At the heart of this site is an arginine on a target helix: a long, positively charged side chain with greasy neighbors, which invites an acidic partner set among hydrophobic ones. The target is a DUF2344 domain-containing protein from an Omnitrophica bacterium, and the binder is a nanobody. All structures and binding outcomes here are computed predictions, not laboratory findings.

Target sequence: MQKLIVRYSKTGLMIYISQLDLLRVFQRALRRAQLPFVLTKGFNPHPKISFKRALKLGVESYDEEATFYLETPMEPELFRQKIQAQLPEGIKILSVKSEFL

Starting nanobody sequence: QVQLVESGGGPVEAGGSLRLSCAASGRTDDTFAMAWFRQAPGKEREFLSVLLWSSGATSIADSVKGRFTMSRDPAKITVYLQMNGLKPEDTAVYYCAAILFEDLGNLYDPADYSDWGQGTQVTVSS

The predicted pose of the binder on its target:
């Protein structure tokens, strides 16, 4: 299992995205990029993603952080490239760091 | 798939107002955003406005900012385009479109929208 600490920016129309929709955007991106994501437990499993803090709505942000979890280790730059290709304009991955590999 | 039905178009005199409606049905639970576009004769479809469904936040094209306003009624799964100060150059077919999370792309590009209404004609006379 690999933890990836991902920093990203949120600009343009995406400054108004809800917390739930942002989660769904990232989960969709993981599925579309065919990344080996870890699933949550429970009746409705989803790709596991943790956010460092609550969204700051209505302003551009360049210091957002989320943690992604992969079943199989992946090179951080490859992860960045693959997930970025599936994200809408206004969400840009700035850096990816592996915490356990 | 989302089914979209526009209404509220028609003839109007310059300086007048119209309110367009777009009712959505079908697979509406996966809707990320809804948008308005227009197409004048011989022109490409032009982005007018987009609304993020869950928050209700909107973005309006600069060319119509201050005159057009987009809104929603979540109880009816309906979006509106309020058009004020209409000009003859606003004459076009107005289209409602939706984008689902599964098909999410560039919200300003008509090529990235998969679900469209049939359009409603707006004709502004001088």
């Amino acid at each position: 299992m690999q933890k990836l600490i991902v920093r990203y920016s949120k600009t343009g129309l995406m400054i108004y995205i809800s917390q739930l929709d942002l989660l769904r955007v990232f989960q969709r991106a993981l599925r579309r990029a065919q990344l080996p994501f870890v699933l949550t437990k429970g009746f409705n499993p989803h790709p596991k993603i943790s956010f460092k803090r609550a969204l700051k709505l209505g302003v551009e942000s360049y210091d957002e952080e989320a943690t992604f979890y992969l079943e199989t280790p992946m090179e951080p730059e490859l992860f960045r490239q693959k997930i970025q290709a599936q994200l809408p304009e206004g969400i840009k991955i700035l850096s990816v760091k592996s915490e356990f590999l | 798939q989302v089914q979209l039905v526009e209404s509220g178009g028609g003839p109007v005199e310059a300086g007048g107002s119209l309110r367009l409606s777009c009712a959505a049905s079908g697979r509406t639970d996966d809707t990320f955003a809804m948008a308005w576009f227009r197409q004048a004769p011989g022109k490409e479809r032009e982005f007018l406005s987009v609304l993020l469904w869950s928050s209700g936040a909107t973005s309006i094209a600069d060319s119509v900012k201050g005159r057009f306003t987009m809104s929603r009624d979540p109880a009816k799964i309906t979006v509106y385009l309020q058009m004020n100060g209409l000009k003859p150059e606003d004459t076009a077919v107005y289209y409602c479109a939706a984008i689902l999370f599964e098909d999410l792309g560039n919200l300003y590009d008509p090529a990235d929208y998969s679900d469209w209404g049939q359009g409603t004609q707006v004709t502004v006379s001088s």

Residues are numbered sequentially along each chain shown, not by an antibody scheme. The arginine is the target's Arg24. In the starting model, the binder's Asp30, in CDR1, formed a salt bridge with it. Nearby, Phe32 of CDR1 rested against the target's Met14, Ile17 and Val25. From CDR2, Leu52 covered the target's Leu13 and Tyr16, Ser54 hydrogen-bonded to Ser18 and Asp21, and Ser55 hydrogen-bonded to the backbone of Tyr16. From CDR3, Phe101 lay against Asp21, Arg24 and Val25, while Leu104 met Val25, Arg28 and Pro88. Both CDR3 residues also made backbone hydrogen bonds to Arg28.

Each candidate below was built on the parent sequence, meaning the best design up to that point. As you read, try to guess each outcome from the old contacts and the new chemistry.

### Candidate 1: A57G

Position 57 is in CDR2, where the binder's Ala57 rested its small methyl group against the target's Tyr16. The mutation removed that side chain altogether.

Annotation for A57G: probably a better binder. The mutation was carried into the parent sequence. Gly57 kept only marginal contact with Leu13 and Tyr16, while the binder's Leu52 gained contact with Ile17 and Leu104 lost its contact with Val25. A likely reason is that less bulk at 57 suited the fit beside Tyr16.

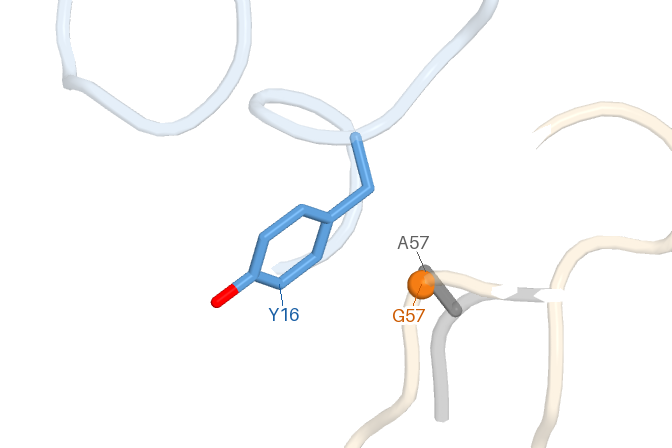
A57G in close-up, with the old side chain gray, the new residue orange and the target's Tyr16 blue. Each close-up shows one of several predicted models, with close polar atoms joined by dashes; some don't hold up in repeat predictions, and the text doesn't count them.

### Candidate 2: E102D and L104E

Both mutations fell in CDR3. The binder's Glu102 had only a glancing contact with the target's Arg28. Leu104 lay against Pro88 and made a backbone hydrogen bond to Arg28. E102D shortened an acidic side chain; L104E replaced a greasy one with a negative charge.

As for E102D with L104E, the binder was predicted to end up binding far worse, so the parent sequence stood. The model gave no trustworthy placement for either new residue, leaving no new contacts to describe. Putting a charge where leucine had met Pro88 may have hurt, but the pair was tested together and the blame cannot be divided.

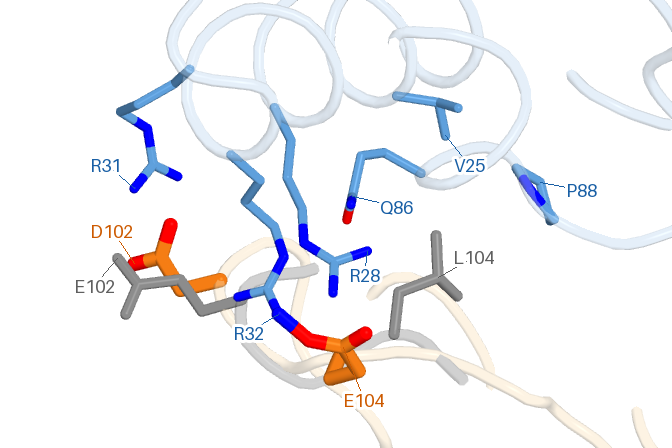
L104E and E102D, shown with target residues including Arg28 and Pro88.

### Candidate 3: F32L

In the parent sequence, the binder's Phe32, in CDR1, sat against the target's Met14, Ile17 and Asp21. F32L kept the position hydrophobic but swapped the aromatic ring for a smaller, branched side chain.

In the F32L variant, predicted recognition of the target was poorer, and phenylalanine was kept. Leu32 touched only Asp21. Elsewhere, Leu104 regained Val25, Leu107 reached Met14 and Tyr108 reached Leu13, but Leu52 lost Leu13 and Leu104 lost its backbone hydrogen bond to Arg28. Leucine was probably too small to cover the patch that the ring had covered.

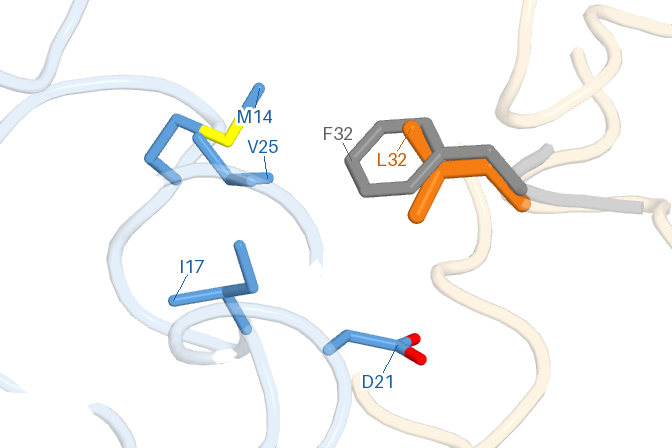
F32L, shown with the target's Met14, Ile17, Asp21 and Val25.

### Candidate 4: T58A

The binder's Thr58, in CDR2, sat at the fringe of the interface, in slight contact with the target's Leu13 and Tyr16. T58A removed its hydroxyl and trimmed its size.

The T58A mutation was predicted to render the binder stickier toward the target, and it joined A57G in the parent sequence. Ala58 had the same slight contacts as before. Elsewhere, the binder's Asp29 gained a backbone hydrogen bond to Arg24, and Phe32 exchanged Asp21 for Val25. The contacts at 58 itself do not explain the gain.

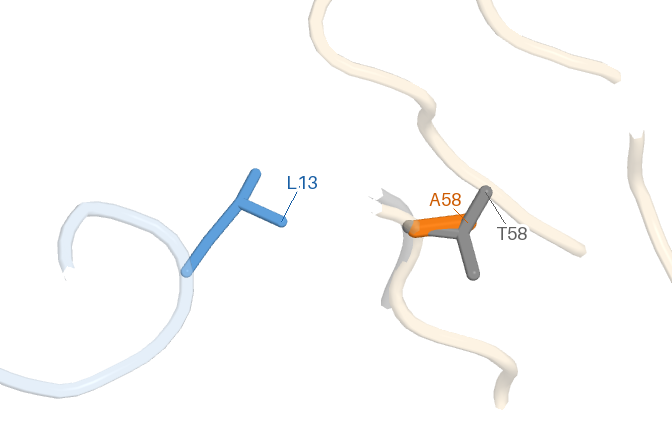
T58A, shown with the target's Leu13.

### Candidate 5: G57A

This mutation put alanine back at position 57, now alongside Ala58. The parent's Gly57 had only marginal contact with the target's Leu13 and Tyr16.

Annotation for G57A: probably a worse binder. Glycine stayed. Ala57 again rested on Tyr16, and Ser59 came up against Leu13, but Val50 lost Leu13 and Leu52 lost Ile17. This agrees with the first candidate: even a methyl group here may cost more than its contact with Tyr16 returns.

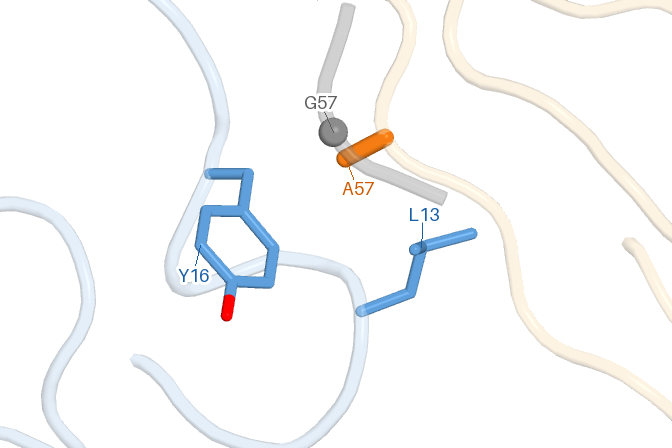
G57A, shown with the target's Leu13 and Tyr16.

### Candidate 6: L52Y and S54Y

Two CDR2 residues became tyrosine together. The binder's Leu52 had been nestled among the target's Leu13, Met14, Tyr16 and Ile17, while Ser54 had hydrogen-bonded to Ser18 and Asp21.

As for L52Y with S54Y, the binder was predicted to end up binding far worse, and neither mutation was kept. Neither tyrosine could be placed with confidence. Two large aromatic rings were probably too bulky for places that had held a leucine and a serine, though the test cannot say which did more harm.

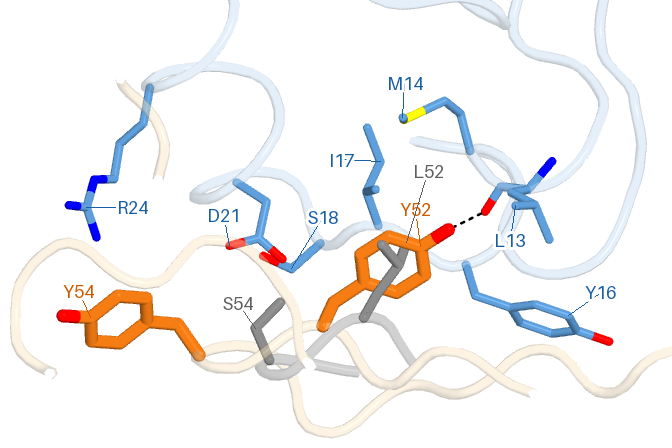
L52Y and S54Y, shown with target residues including Leu13, Tyr16, Ser18 and Asp21.

### Candidate 7: S59L

The binder's Ser59, near the end of the CDR2 contact region, only grazed the target's Leu13. S59L offered that leucine a larger, greasy partner.

In the S59L variant, predicted recognition of the target was intact, about level with the parent sequence, which stayed unchanged. Leu59 did settle against Leu13. One more hydrophobic contact at this edge apparently added little.

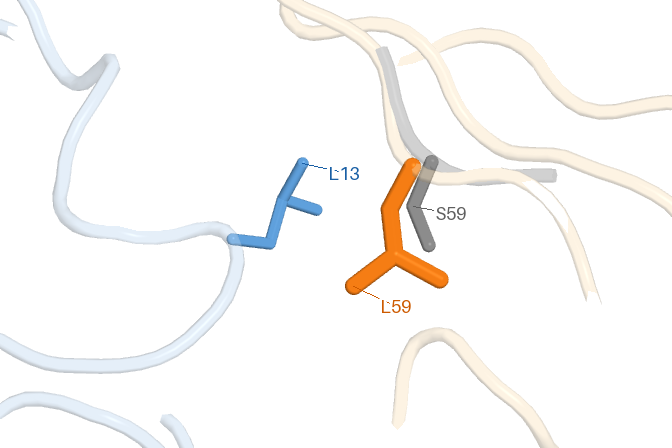
S59L, shown with the target's Leu13.

### Candidate 8: L104Y

Here position 104 in CDR3 changed alone. The binder's Leu104 touched the target's Val25, Arg28 and Pro88, and its backbone hydrogen-bonded to Arg28. L104Y brought in a larger, aromatic side chain with a hydroxyl.

The L104Y mutation was predicted to render the binder far less sticky toward the target, and leucine was retained. The model offered no reliable position for Tyr104. The likely problem is size or added polarity where a compact, greasy side chain had fitted.

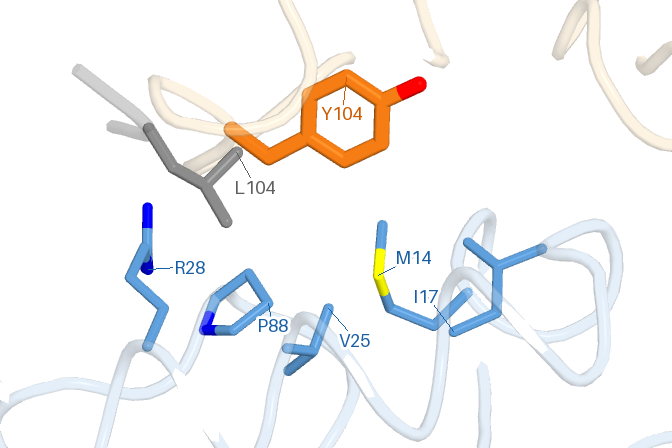
L104Y, shown with the target's Met14, Ile17, Val25, Arg28 and Pro88.

### Candidate 9: A58F

The parent's Ala58 touched the target's Leu13 and Tyr16 only lightly. A58F replaced one of the smallest side chains with a large aromatic one.

Annotation for A58F: probably a better binder. Phe58 therefore replaced Ala58 in the parent sequence. Surprisingly, the ring still made only light contact with Leu13 and Tyr16. Since trimming threonine to alanine had also been predicted to help, size alone cannot be the rule here, and the contacts leave the gain unexplained.

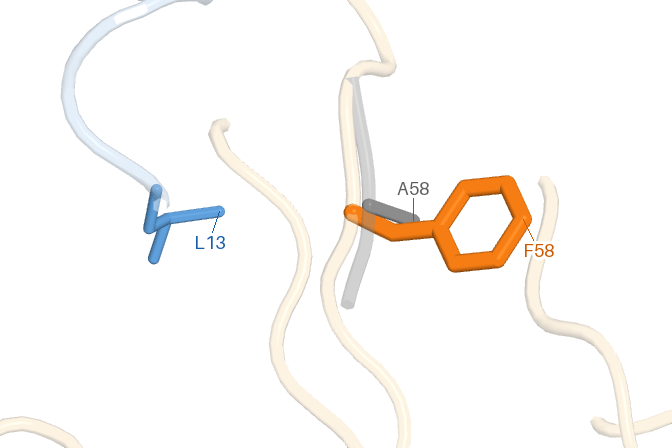
A58F, shown with the target's Leu13.

### Candidate 10: L52H and L104H

Both of the binder's key leucines became histidine. Leu52 had lain against the target's Leu13, Met14, Tyr16 and Ile17; Leu104 had covered Val25, Arg28 and Pro88, with a backbone hydrogen bond to Arg28.

As for L52H with L104H, the binder was predicted to end up binding far worse, and both leucines stayed. His52 gained a hydrogen bond to the backbone of Leu13 and still touched Met14, Tyr16 and Ile17. His104 kept only faint contact with Arg28 and Pro88. Phe32, Phe47 and Phe101 picked up contacts with Asp21, Leu13 and Arg28 respectively, but Phe32 lost Val25, and the hydrogen bonds from Asp29 to Arg24 and from Ser54 to Asp21 disappeared. Polar histidine probably replaces greasy leucine poorly, though the two positions cannot be separated here.

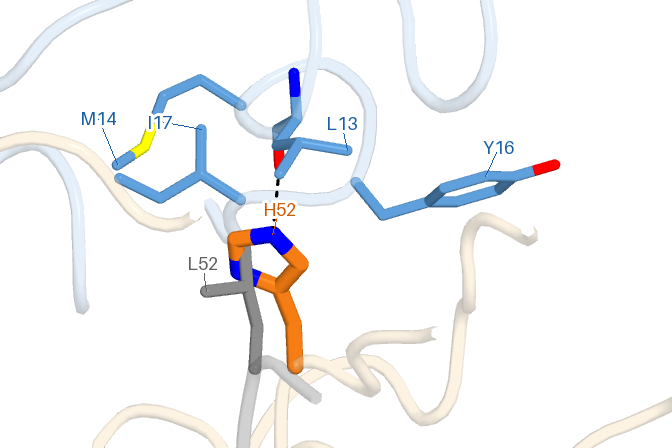
L52H, shown with the target's Leu13, Met14, Tyr16 and Ile17.

### Candidate 11: G57R

Position 57 was tested again. The binder's Gly57 lay close to the target's Leu13 and Tyr16 with little real contact. G57R added a long, positively charged side chain.

In the G57R variant, predicted recognition of the target was far poorer, so glycine remained. Arg57 did lie against Tyr16. As with alanine, contact with that tyrosine brought no predicted benefit, which suggests that bulk at this position is costly.

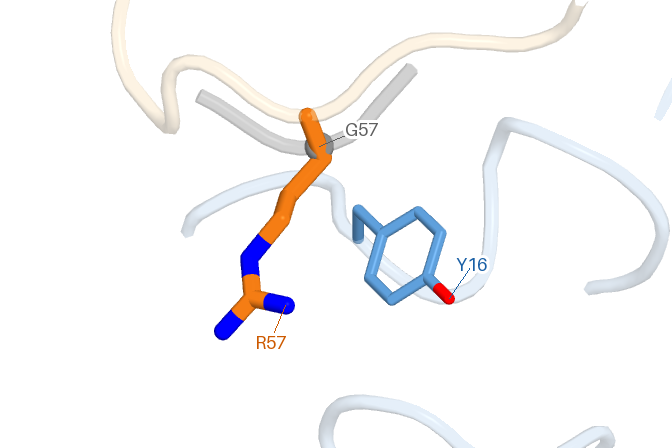
G57R, shown with the target's Tyr16.

### Candidate 12: S54T

The binder's Ser54 hydrogen-bonded to the target's Ser18 and Asp21. S54T kept the hydroxyl and added one methyl group.

The S54T mutation was predicted to render the binder no more or less sticky toward the target, and serine was kept. Thr54 held its hydrogen bond to Asp21 and touched Ser18 without hydrogen-bonding to it. Keeping a small side chain with a hydroxyl probably preserved what mattered.

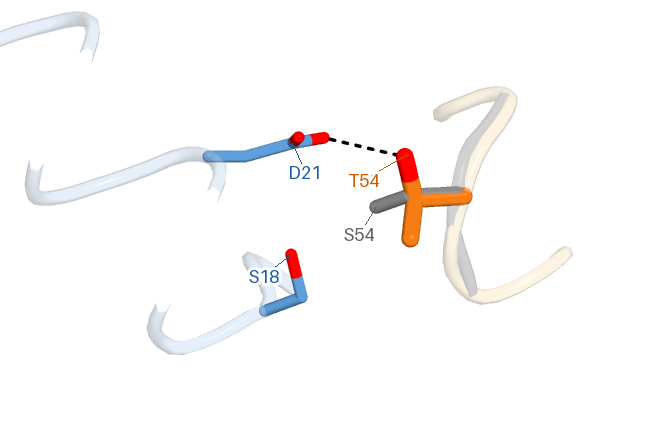
S54T, shown with the target's Ser18 and Asp21.

### Candidate 13: T31I and L100T

This pair joined CDR1 and CDR3. Neither the binder's Thr31 nor its Leu100 had a steady contact with the target. T31I made one position greasier; L100T made the other more polar.

Annotation for T31I with L100T: probably a better binder. Both mutations entered the parent sequence. Neither Ile31 nor Thr100 made a steady target contact either, so the interface does not explain the gain, and it cannot be assigned to one mutation.

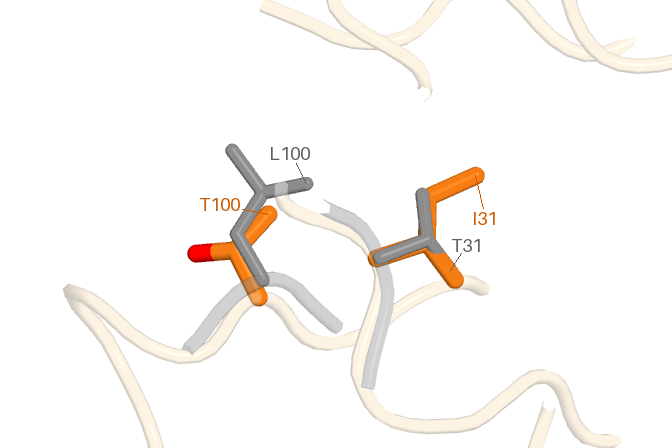
T31I and L100T, with no target residue close enough to be drawn.

### Candidate 14: F101Q

The binder's Phe101, in CDR3, lay across the target's Asp21, Arg24 and Val25, and its backbone hydrogen-bonded to Arg28. F101Q exchanged the aromatic ring for a polar amide.

As for F101Q, the binder was predicted to end up binding worse, and phenylalanine stayed. Gln101 made a hydrogen bond to the backbone of Asp21, touched Arg24 and kept the backbone hydrogen bond to Arg28, but contact with Val25 was gone. Phe32 also touched Asp21 again. The new polar contact probably did not repay the lost hydrophobic surface.

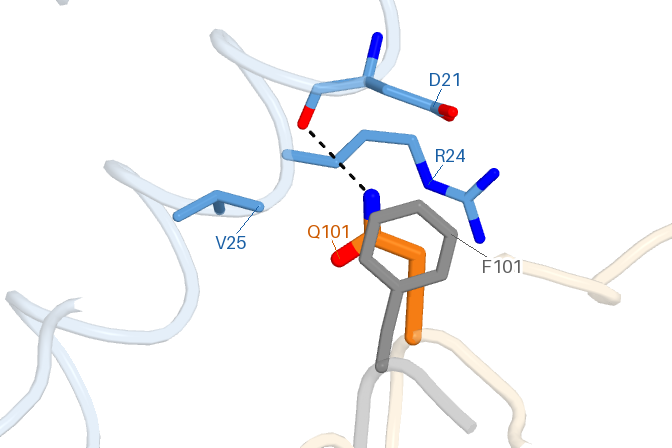
F101Q, shown with the target's Asp21, Arg24 and Val25.

### Candidate 15: V50Y

The binder's Val50, at the start of the CDR2 region, pressed against the target's Leu13. V50Y replaced this compact side chain with a much larger aromatic one.

In the V50Y variant, predicted recognition of the target was far poorer, and valine was retained. Tyr50 had no dependable placement in the model. The most likely reason is simple bulk.

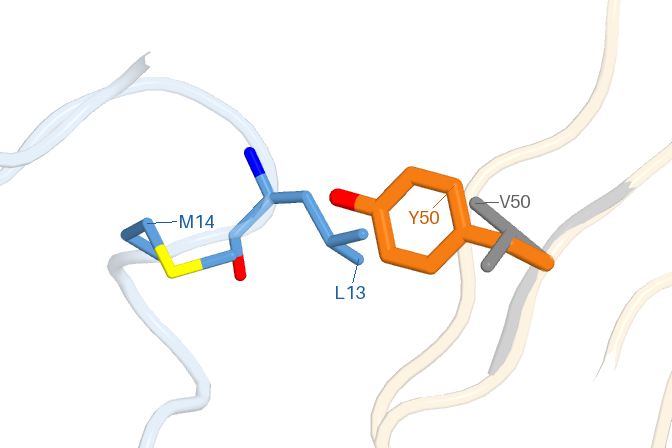
V50Y, laid onto the earlier design's pose, with the target's Leu13 and Met14.

### Candidate 16: F58Y

The parent's Phe58 made light contact with the target's Leu13 and Tyr16. F58Y kept the ring and added a hydroxyl.

The F58Y mutation was predicted to render the binder no more or less sticky toward the target, and the parent sequence was left as it was. Tyr58 made the same light contacts, so the extra hydroxyl seems to matter little at this edge.

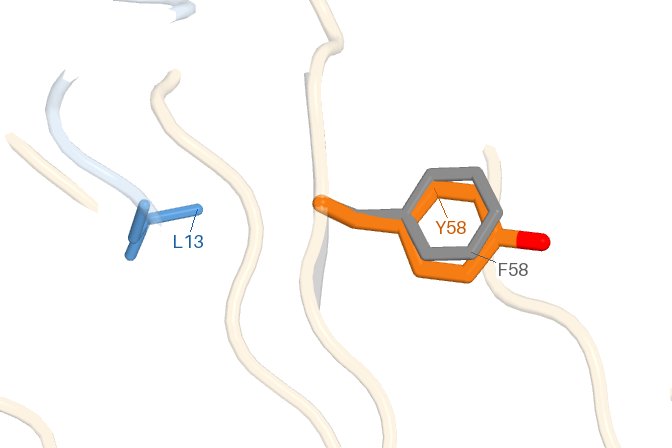
F58Y, shown with the target's Leu13.

### The best design and what the site wants

The best design carried T31I, A57G, T58F and L100T, and was predicted to bind far better than the starting nanobody.

Best design sequence: QVQLVESGGGPVEAGGSLRLSCAASGRTDDIFAMAWFRQAPGKEREFLSVLLWSSGGFSIADSVKGRFTMSRDPAKITVYLQMNGLKPEDTAVYYCAAITFEDLGNLYDPADYSDWGQGTQVTVSS

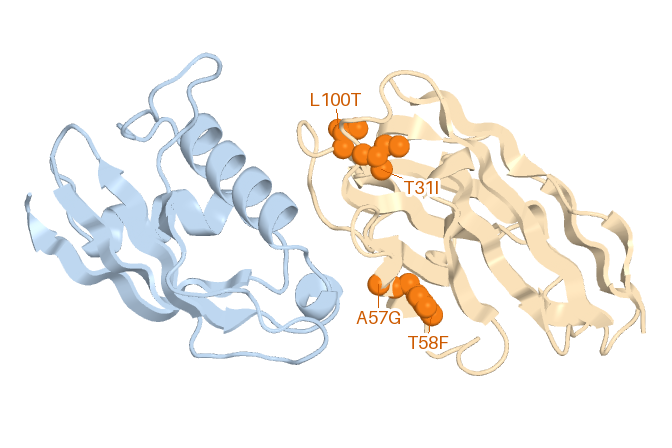
The whole final complex, with the target pale blue, the binder pale orange and the side chains that differ from the start as orange spheres.

The predictions favor a binder that surrounds Arg24 with both charge and grease. In the final model, Asp30 forms the salt bridge with Arg24 and Asp29 adds a backbone hydrogen bond, although neither aspartate was ever mutated. Phe32 and Phe101 cover the neighboring surface; leucine at 32 and glutamine at 101 were each predicted to be worse, so large aromatic side chains are favored at both.

Compact, greasy residues suit the next ring of positions. Leucine at 104 has the clearest support, since tyrosine alone was predicted to be far worse. Leucine at 52 looks important too, but it was changed only alongside other residues. Valine at 50 is favored over tyrosine. At 54, a small side chain with a hydroxyl is favored, with serine and threonine about equal. Ser55, untested, hydrogen-bonds to the backbone of Tyr16.

Glycine is favored at 57, where both alanine and arginine were predicted to be worse. Position 58 tolerates aromatic residues, for reasons the contacts do not show, and 59 accepts serine or leucine. The main things to avoid are bulk at 50 and 57, and polar, charged or oversized replacements for Leu104. An added contact is no guarantee of a predicted gain: Leu59, Arg57 and Gln101 all made new ones without any.